Biochemist: The target is an HPr family phosphocarrier protein from Gilvimarinus: MPQRTVTIVNRKGLHARSAAKLVALGKELPCKVEIHHCDKRADCTSMMALMMLAAGLGTEICVHAEGERAEDALNAVCQLIEAGFDELNEE

The starting antibody Fv, numbered sequentially along each chain, is: VH: EVQLVQSGAEVKKPGSSVKVSCKASGGTFRNYVVSWVRQAPGQGLEWMGGIIAIYGTANYAQKFQGRVTITADESTSTAYMELSSLRSEDTAVYYCARKGLKPTSSEPSWGQGTLVTVSS VL: NFMLTQPHSVSESPGKTVTISCTRSSGSIGSNSVYWYQQRPGSAPTTVIYRNNERASGVPDRFSGSIDSSSNSASLTISGLKTEDEADYYCQSYFGTVLNPVFGGGTKLTVL

In silico complex, binder last:
Amino acid sequence: MPQRTVTIVNRKGLHARSAAKLVALGKELPCKVEIHHCDKRADCTSMMALMMLAAGLGTEICVHAEGERAEDALNAVCQLIEAGFDELNEE
Amino acid sequence: EVQLVQSGAEVKKPGSSVKVSCKASGGTFRNYVVSWVRQAPGQGLEWMGGIIAIYGTANYAQKFQGRVTITADESTSTAYMELSSLRSEDTAVYYCARKGLKPTSSEPSWGQGTLVTVSS
Amino acid sequence: NFMLTQPHSVSESPGKTVTISCTRSSGSIGSNSVYWYQQRPGSAPTTVIYRNNERASGVPDRFSGSIDSSSNSASLTISGLKTEDEADYYCQSYFGTVLNPVFGGGTKLTVL
């Protein structure tokens, strides 16, 4: 099961707008992707679960993918996170 | 290839303050975390605090909370650590280290260290 | 916070292989990335391994890093030991955030 640790890099972290972007991406993926933080796990298609992670700026989170084309799904999710959910330089 | 160049050694009296600088020569602190780590003679590495330079978001080890201030000036690519109310136990080499927030820049770089001696 | 426990010292002969352990006291070692630093006497630390198993620039391939979830530890393995490998080695991880690194106590490697 591929997994990768990534750092939250946008100022507001995993908040409503960024979580919505992750949900939208997750619905396009061929397999399940989970985000893990502080003993919590969130399916990347669940808005409620993602928000409950409370992952702020600088937080290390672990992304897990399992199933069809899991490595590609992992890359896509990690790329969105590393791009700061396209919210970099919003200050 | 980036070099973290720190300010020179200092001799301080108890009760005073010291401010150590760390300049990223040939590089930047943009999208980096900068940590300050000290090492007392014969001892291990002790993290003091760090800052995400672009946002000015800092955190400090509980031991140093209230005595340490970490700042960064992105326009000069320079980070600073100020430690106040110095005592002899603060005699150490002080290091800055820089780590990128993205995987491709996440290899830490270390400064050369700054010896701070606190003696009466 | 958790602690990272390293052996105080290890020794091994030139040409042999040594493994330095780094055990996390609470929470999973896999939850946060692990880094390894080398410090020769009188010198600043330098990075050997970052992100669990990535070699830093200029580090020989005889250095490798690994994670073992069953023992809740990270390891630095040095094969083909050379006398210049004699140094202190520190592991480092994070308590949740890059703004809260945790360092191991360090291991003195003697090559003889």
């Amino acid at each position: 099961m591929p997994q990768r640790t990534v750092t939250i890099v946008n100022r507001k972290g995993l908040h409503a707008r960024s979580a919505a972007k992750l949900v939208a991406l997750g619905k396009e993926l061929p397999c399940k992707v989970e985000i893990h933080h502080c003993d919590k796990r969130a399916d990347c298609t669940s808005m409620m679960a993602l928000m409950m992670l409370a992952a702020g700026l600088g937080t290390e989170i672990c992304v897990h993918a399992e199933g069809e084309r899991a490595e590609d799904a992992l890359n896509a999710v990690c790329q969105l996170i590393e791009a700061g959910f396209d919210e970099l330089n919003e200050e | 290839e980036v070099q973290l160049v720190q300010s020179g050694a200092e001799v301080k009296k108890p009760g005073s303050s010291v401010k150590v600088s760390c300049k990223a020569s040939g590089g930047t602190f943009r999208n980096y975390v900068v940590s300050w780590v000290r090492q007392a003679p014969g001892q291990g590495l002790e993290w003091m605090g760090g800052i995400i330079a672009i946002y000015g978001t800092a955190n400090y080890a509980q031991k140093f909370q209230g005595r340490v201030t970490i700042t960064a000036d992105e326009s000069t690519s320079t980070a600073y650590m100020e430690l106040s109310s110095l005592r002899s136990e603060d005699t150490a080499v002080y290091y800055c280290a820089r780590k990128g927030l993205k995987p491709t820049s996440s290899e830490p770089s270390w400064g050369q260290g700054t010896l701070v001696t606190v003696s009466s | 916070n958790f602690m990272l426990t390293q052996p105080h010292s290890v020794s091994e002969s030139p040409g042999k292989t040594v493994t330095i352990s780094c055990t996390r006291s609470s929470g999973s070692i896999g939850s946060n990335s692990v880094y390894w630093y080398q410090q020769r006497p009188g010198s600043a630390p330098t990075t050997v391994i970052y992100r669990n198993n990535e070699r830093a620039s200029g580090v020989p391939d005889r250095f490798s890093g690994s994670i073992d979830s069953s023992s809740n530890s990270a390891s630095l393995t040095i094969s083909g030991l050379k006398t210049e490998d004699e140094a202190d080695y520190y592991c480092q991880s994070y308590f949740g955030t890059v703004l809260n690194p945790v360092f191991g106590g360090g291991t003195k490697l003697t090559v003889l």

Structural biologist: All the structures and binding outcomes we discuss are computed, not measured.

Biochemist: In the heavy chain's CDR-H2, H:Ile52 rests against the target's Leu57. Does H:I52Q leave affinity intact?

Structural biologist: No, predicted affinity drops sharply, and no reliable binding pose emerges. A polar amide is probably a poor partner for that leucine.

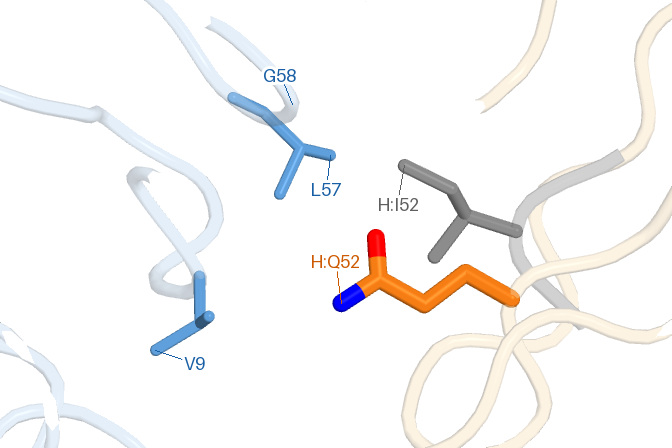
H:I52Q is shown with the old side chain gray, the new one orange, and target Val9, Leu57 and Gly58 blue. Only one of the repeated predictions is pictured each time, with dashes for its possible hydrogen bonds; the text counts only contacts that most of the models share.

Biochemist: H:Leu101 in CDR-H3 contacts target Val9. Tell me what H:L101G does to affinity.

Structural biologist: It lowers predicted affinity greatly, leaving the complex uncertain. Glycine removes the hydrophobic side chain that meets Val9 and may also loosen the loop.

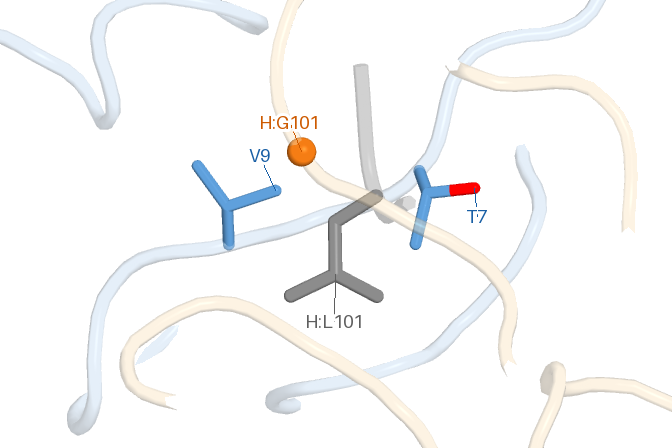
H:L101G is laid onto the earlier pose, beside target Thr7 and Val9.

Biochemist: H:Tyr55 in CDR-H2 hydrogen-bonds to the target's Val9 backbone and lies against Arg11 and Leu57. Which direction does affinity move with H:Y55R?

Structural biologist: It stays about put in the prediction, so tyrosine remains. The pose shifts, and arginine touches target Val9, Leu57 and Leu88 and forms a salt bridge with Glu91, but sits near the like-charged Arg11. Elsewhere, heavy-chain contacts appear while light-chain hydrogen bonds disappear, so gains and losses may cancel.

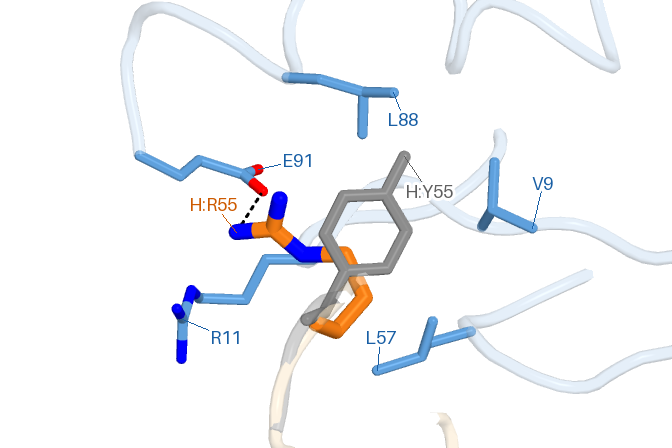
H:Y55R is shown with the old binder laid onto the new pose, near target Val9, Arg11, Leu57, Leu88 and Glu91.

Biochemist: In the light chain's CDR-L3, L:Tyr94 leans on target Glu60. Is L:Y94R likely to strengthen binding?

Structural biologist: No, it is predicted to weaken it greatly, with no dependable pose. Arginine might seem a natural partner for glutamate, but the aromatic ring's shape may matter more here than charge.

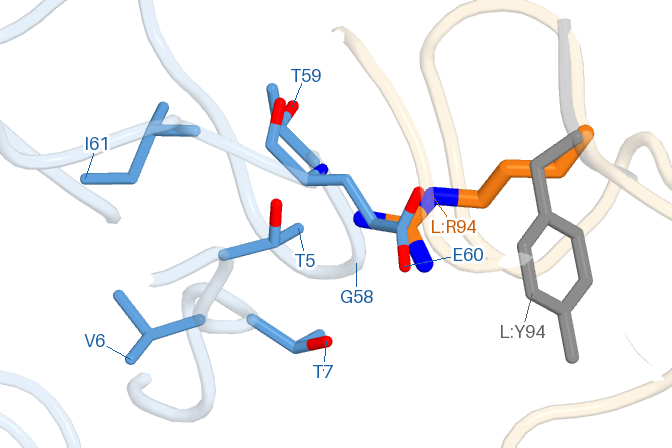
L:Y94R is laid onto the earlier pose, with target residues including Thr7, Gly58 and Glu60.

Biochemist: Its neighbor L:Phe95 has no consistent contact with the target. Does L:F95D leave affinity intact?

Structural biologist: Yes, predicted affinity is about the same, and the mutation is not adopted. Aspartate makes no lasting contact either, which probably explains the tolerance.

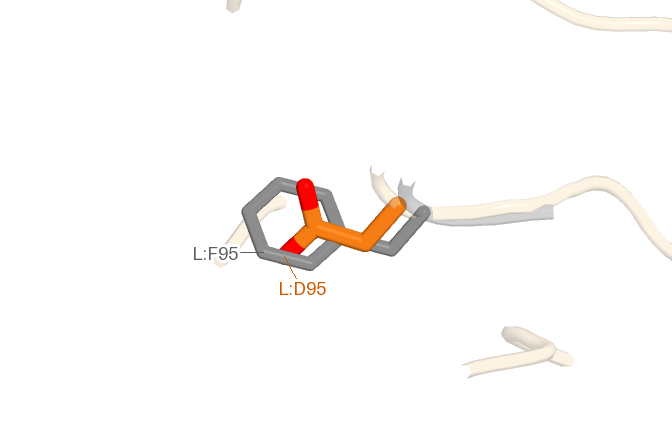
L:F95D is shown with no target residue close enough to draw.

Biochemist: Back at H:Ile52, which meets target Leu57, tell me what H:I52N does.

Structural biologist: It lowers predicted affinity steeply, and the binder cannot be placed with confidence. Both amides fare badly here, suggesting that Leu57 needs a hydrophobic partner.

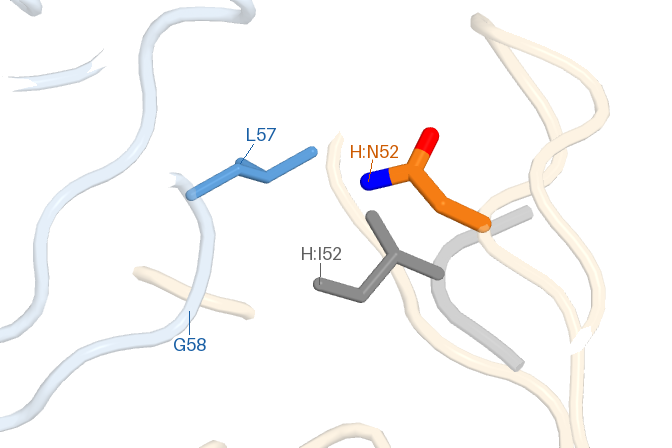
H:I52N is shown beside target Leu57 and Gly58.

Biochemist: L:Asn32 in CDR-L1 hydrogen-bonds to target Glu60. Which way does affinity move with L:N32Y?

Structural biologist: Far downward in the prediction, with no trustworthy pose. Tyrosine can donate a hydrogen bond too, but is probably too long to reproduce asparagine's geometry.

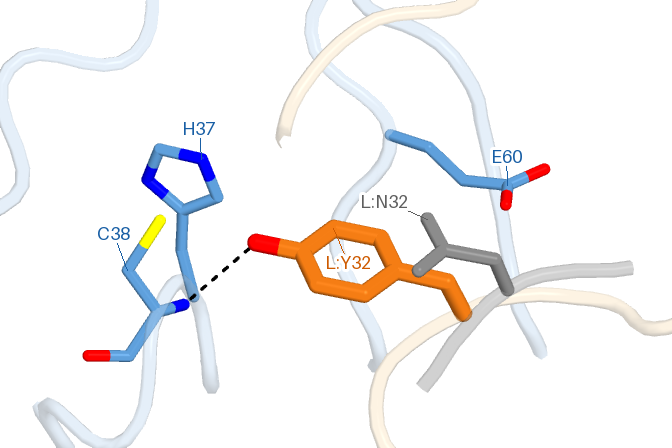
L:N32Y is shown with target His37, Cys38 and Glu60.

Biochemist: H:Arg30 in CDR-H1 hydrogen-bonds to target Asn89. Is H:R30K likely to strengthen binding?

Structural biologist: No, it is predicted to be about neutral, so arginine stays. Lysine has no persistent contact with the target, which suggests the Asn89 bond contributes little.

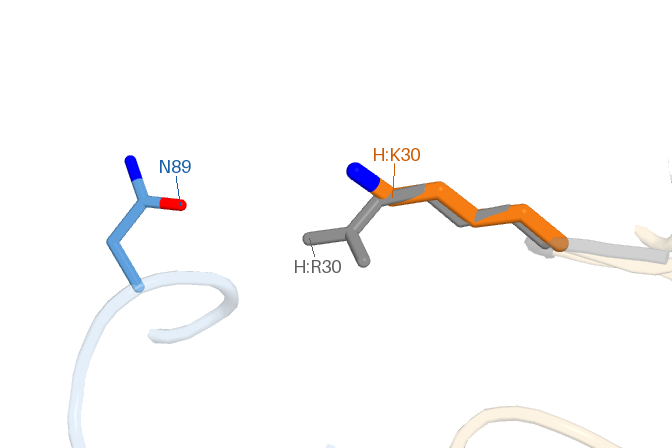
H:R30K is shown near target Asn89.

Biochemist: The next mutant combines H:I54E, L:G30S and L:G96I. H:Ile54 in CDR-H2 grazes target Asn89 and Glu91, L:Gly30 in CDR-L1 has no regular partner, and L:Gly96 in CDR-L3 bonds backbone to backbone with target Glu60. Is affinity left intact?

Structural biologist: No, predicted affinity falls a long way, and the pose is unresolved. Isoleucine could distort the glycine's backbone pairing, or glutamate could repel Glu91, but the mutations' effects cannot be separated.

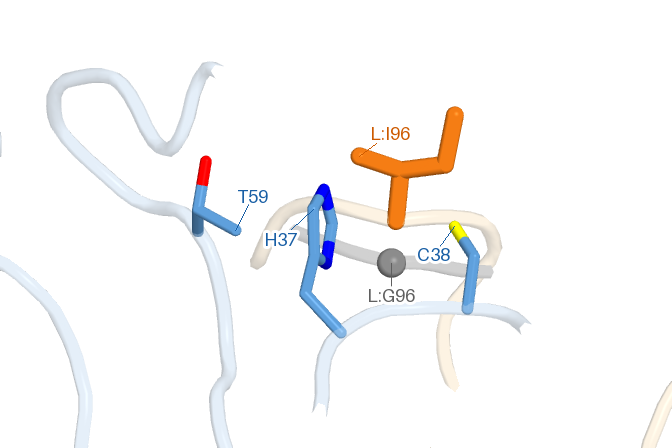
L:G96I is shown with target His37, Cys38 and Thr59.

Biochemist: Now take H:Y55F, H:K102H and L:Y94F together. H:Tyr55 contacts target Val9, Arg11 and Leu57, H:Lys102 in CDR-H3 brushes target Glu82, and L:Tyr94 meets target Glu60. Tell me what they do to affinity.

Structural biologist: They lower predicted affinity greatly, and no convincing complex forms. Both tyrosines lose their hydroxyls and the lysine gives way to a mostly neutral ring, but which change matters is unclear.

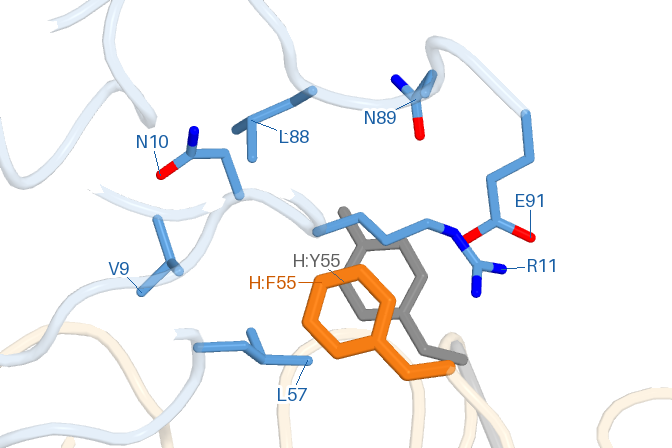
H:Y55F is laid onto the earlier pose, with target residues including Val9, Arg11 and Leu57.

Biochemist: L:Val98 in CDR-L3 sits against target Gly58, and their backbones share a hydrogen bond. Which direction does affinity move with L:V98P?

Structural biologist: Sharply downward, by prediction, with no settled pose. Proline lacks a backbone amide hydrogen and restricts the loop's shape, either of which could break that pairing.

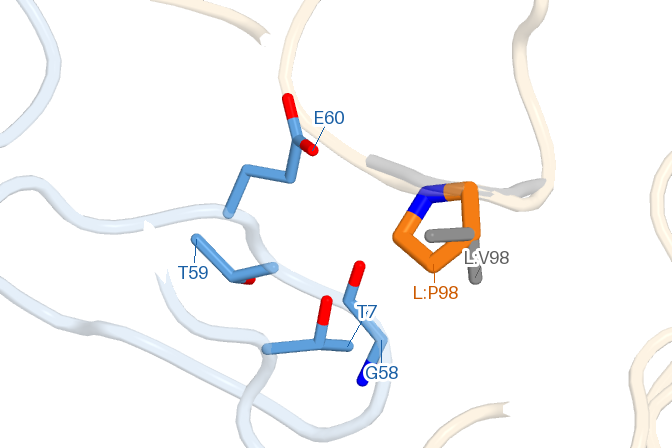
L:V98P is laid onto the earlier pose, near target Thr7, Gly58, Thr59 and Glu60.

Biochemist: Returning to L:Asn32 and its bond to target Glu60, is L:N32H likely to strengthen binding?

Structural biologist: No, binding is expected to be much weaker, and the binder's placement is uncertain. Like tyrosine, histidine puts a ring where a compact amide seems to fit best.

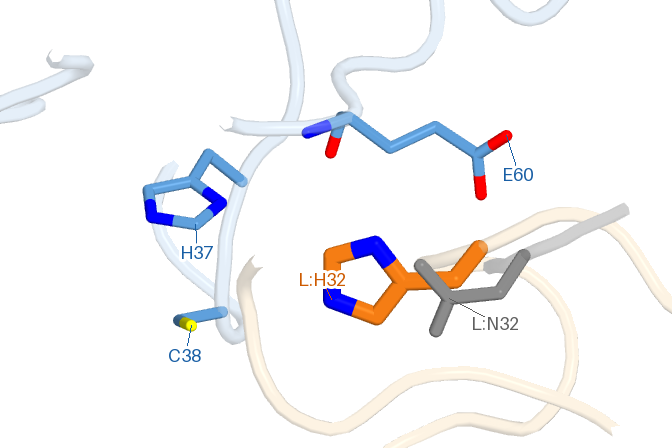
L:N32H is shown with target His37, Cys38 and Glu60.

Biochemist: H:Ile54 only skims target Asn89 and Glu91. Does H:I54R leave affinity intact?

Structural biologist: Predicted affinity actually increases, making this the best design so far. Arginine hydrogen-bonds to the backbone of target Leu88. Its length and polar tip probably turn a marginal position into a useful contact.

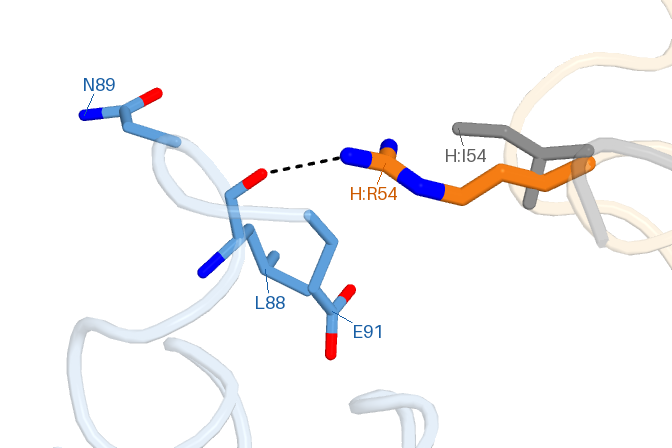
H:I54R is shown with target Leu88, Asn89 and Glu91.

Biochemist: With H:Arg54 carried forward, L:Ser33 in CDR-L1 bonds to target Glu60 through both backbone and side chain. Tell me what L:S33N does to affinity.

Structural biologist: It lowers predicted affinity greatly. Asparagine's side chain still bonds to Glu60, but the backbone bond goes, as do hydrogen bonds from L:Asn32, L:Arg51 and H:Arg54. New contacts from H:Lys99 to target Glu60 and H:Leu101 to target Thr7 do not compensate. Serine's small size probably lets the loop close around the glutamate.

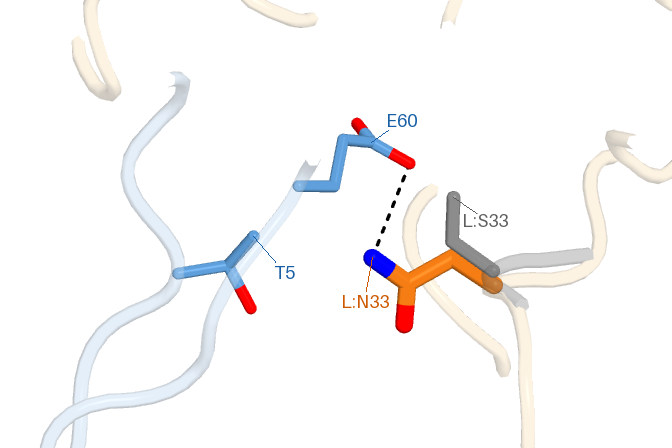
L:S33N is shown with the old binder laid onto the new pose, beside target Thr5 and Glu60.

Biochemist: Another mutant has H:R54I, L:G30S and L:N32H. Beforehand, H:Arg54 bonds to the target's Leu88 backbone, L:Gly30 just reaches target Thr5, and L:Asn32 bonds to target Glu60. Which way does affinity move?

Structural biologist: Far downward in the prediction, without a credible pose. This undoes the helpful arginine and includes a histidine that is damaging alone, so it says little about L:G30S.

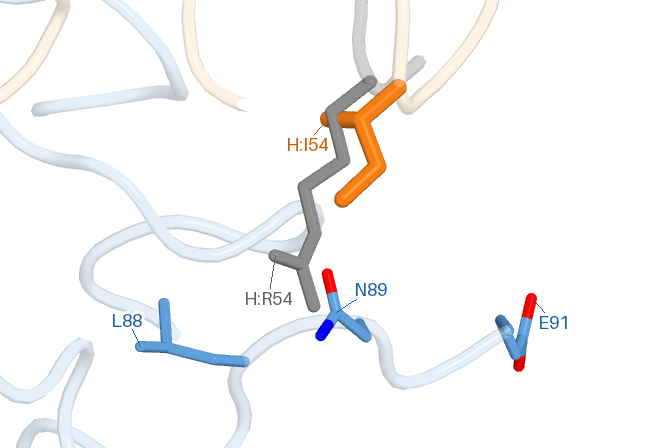
H:R54I is shown with target Leu88, Asn89 and Glu91.

Biochemist: L:Phe95 still has no stable target contact. Is L:F95V likely to strengthen binding?

Structural biologist: No, the prediction is roughly neutral, and phenylalanine stays. Valine, like aspartate, finds no partner, so this side chain seems to matter little to the interface.

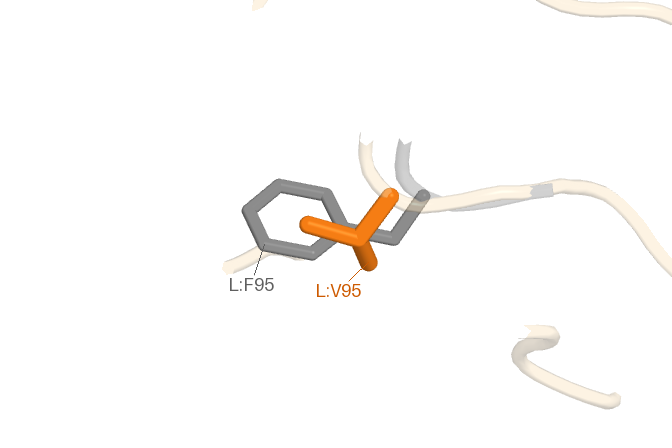
L:F95V is shown with no target residue within drawing range.

Biochemist: Consider H:K99D and H:P103T in CDR-H3, with L:S31Y in CDR-L1. H:Lys99 has no firm contact, H:Pro103 rests on target Glu82, and L:Ser31 lightly touches target Glu60. Do they leave affinity intact?

Structural biologist: Predicted affinity actually rises, and all three join the best design so far. H:Thr103 lies against target Arg4 and Glu82, bonding to the glutamate through its hydroxyl and backbone, which proline cannot do. L:Tyr31 reaches target Cys38 and Asp39, while H:Asp99 stays unengaged.

H:Lys102 also settles against Glu82, H:Arg54 trades its Leu88 hydrogen bond for packing, and L:Arg51 loses its bond to the target's Thr5 backbone. The threonine and tyrosine are plausible contributors, but no mutant isolates any of the three changes.

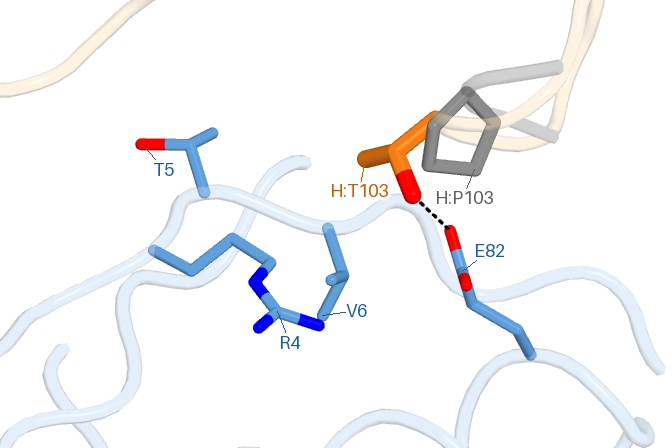
H:P103T is shown with target Arg4, Thr5, Val6 and Glu82.

Biochemist: In that design, H:Tyr55 hydrogen-bonds to the target's Val9 and Arg11 backbones and to Glu91, while pressing against Arg11, Leu57 and Glu91. Tell me what H:Y55L does to affinity.

Structural biologist: It raises predicted affinity, and the mutation is kept. Leucine retains the packing without the hydrogen bonds. H:Arg54 now bonds to the Val9 backbone and forms a salt bridge with Glu91, so the smaller leucine may let its neighbor take over those polar partners. Farther away, L:Tyr31 gains a hydrogen bond to target Asp39, while L:Gly96 and L:Thr97 lose theirs to target Glu60 and Gly58.

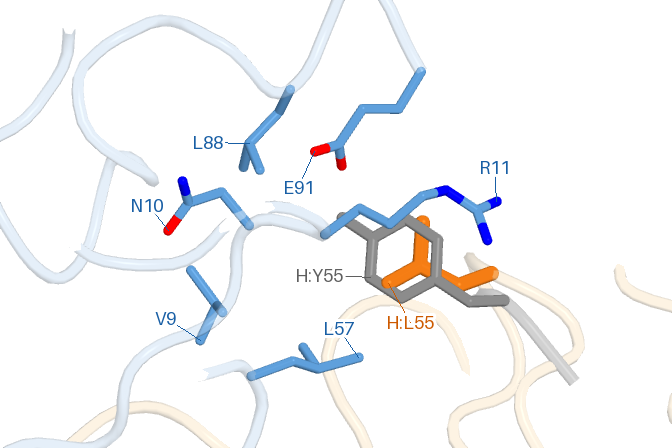
H:Y55L is shown with target residues including Val9, Arg11, Leu57 and Glu91.

Biochemist: Which design is best overall?

Structural biologist: The one carrying H:I54R, H:Y55L, H:K99D, H:P103T and L:S31Y. It is predicted to bind far better than the start, with a confidently modelled interface. Its sequence is: VH: EVQLVQSGAEVKKPGSSVKVSCKASGGTFRNYVVSWVRQAPGQGLEWMGGIIARLGTANYAQKFQGRVTITADESTSTAYMELSSLRSEDTAVYYCARDGLKTTSSEPSWGQGTLVTVSS VL: NFMLTQPHSVSESPGKTVTISCTRSSGSIGYNSVYWYQQRPGSAPTTVIYRNNERASGVPDRFSGSIDSSSNSASLTISGLKTEDEADYYCQSYFGTVLNPVFGGGTKLTVL

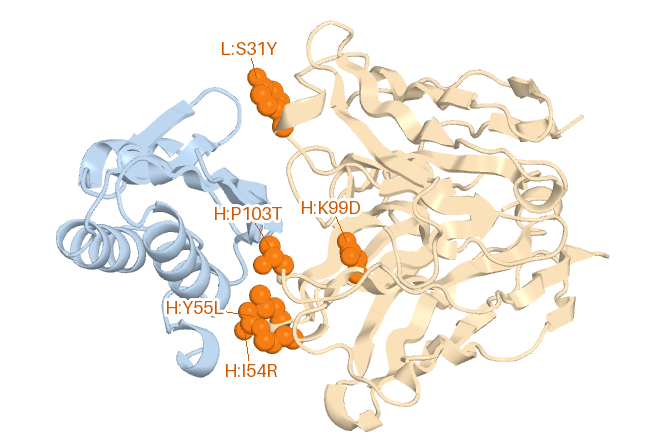
The whole final complex is shown with the target pale blue, the binder pale orange, and side chains that differ from the start as orange spheres.

Biochemist: So what does this target want from a binder?

Structural biologist: The predictions favor hydrophobic side chains against target Leu57 and Val9, supplied by H:Ile52, H:Leu55 and H:Leu101. Around target Glu60, they favor the compact hydrogen-bonding residues L:Asn32 and L:Ser33 alongside the ring of L:Tyr94, with the L:Val98 backbone free to pair with target Gly58. The long, positive H:Arg54 suits the region around target Leu88 and Glu91. A hydrogen-bond donor facing target Glu82, H:Thr103, and an aromatic facing target Cys38 and Asp39, L:Tyr31, are favored as a set with H:Asp99.

The predictions argue against amides in place of H:Ile52, glycine for H:Leu101, rings for L:Asn32, asparagine for L:Ser33, arginine for L:Tyr94 and proline for L:Val98. H:Arg30 and L:Phe95 tolerate the substitutions tried. Overall, they favor preserving the hydrophobic contacts and the close fit around Glu60 while giving lightly engaged positions side chains that can reach the target.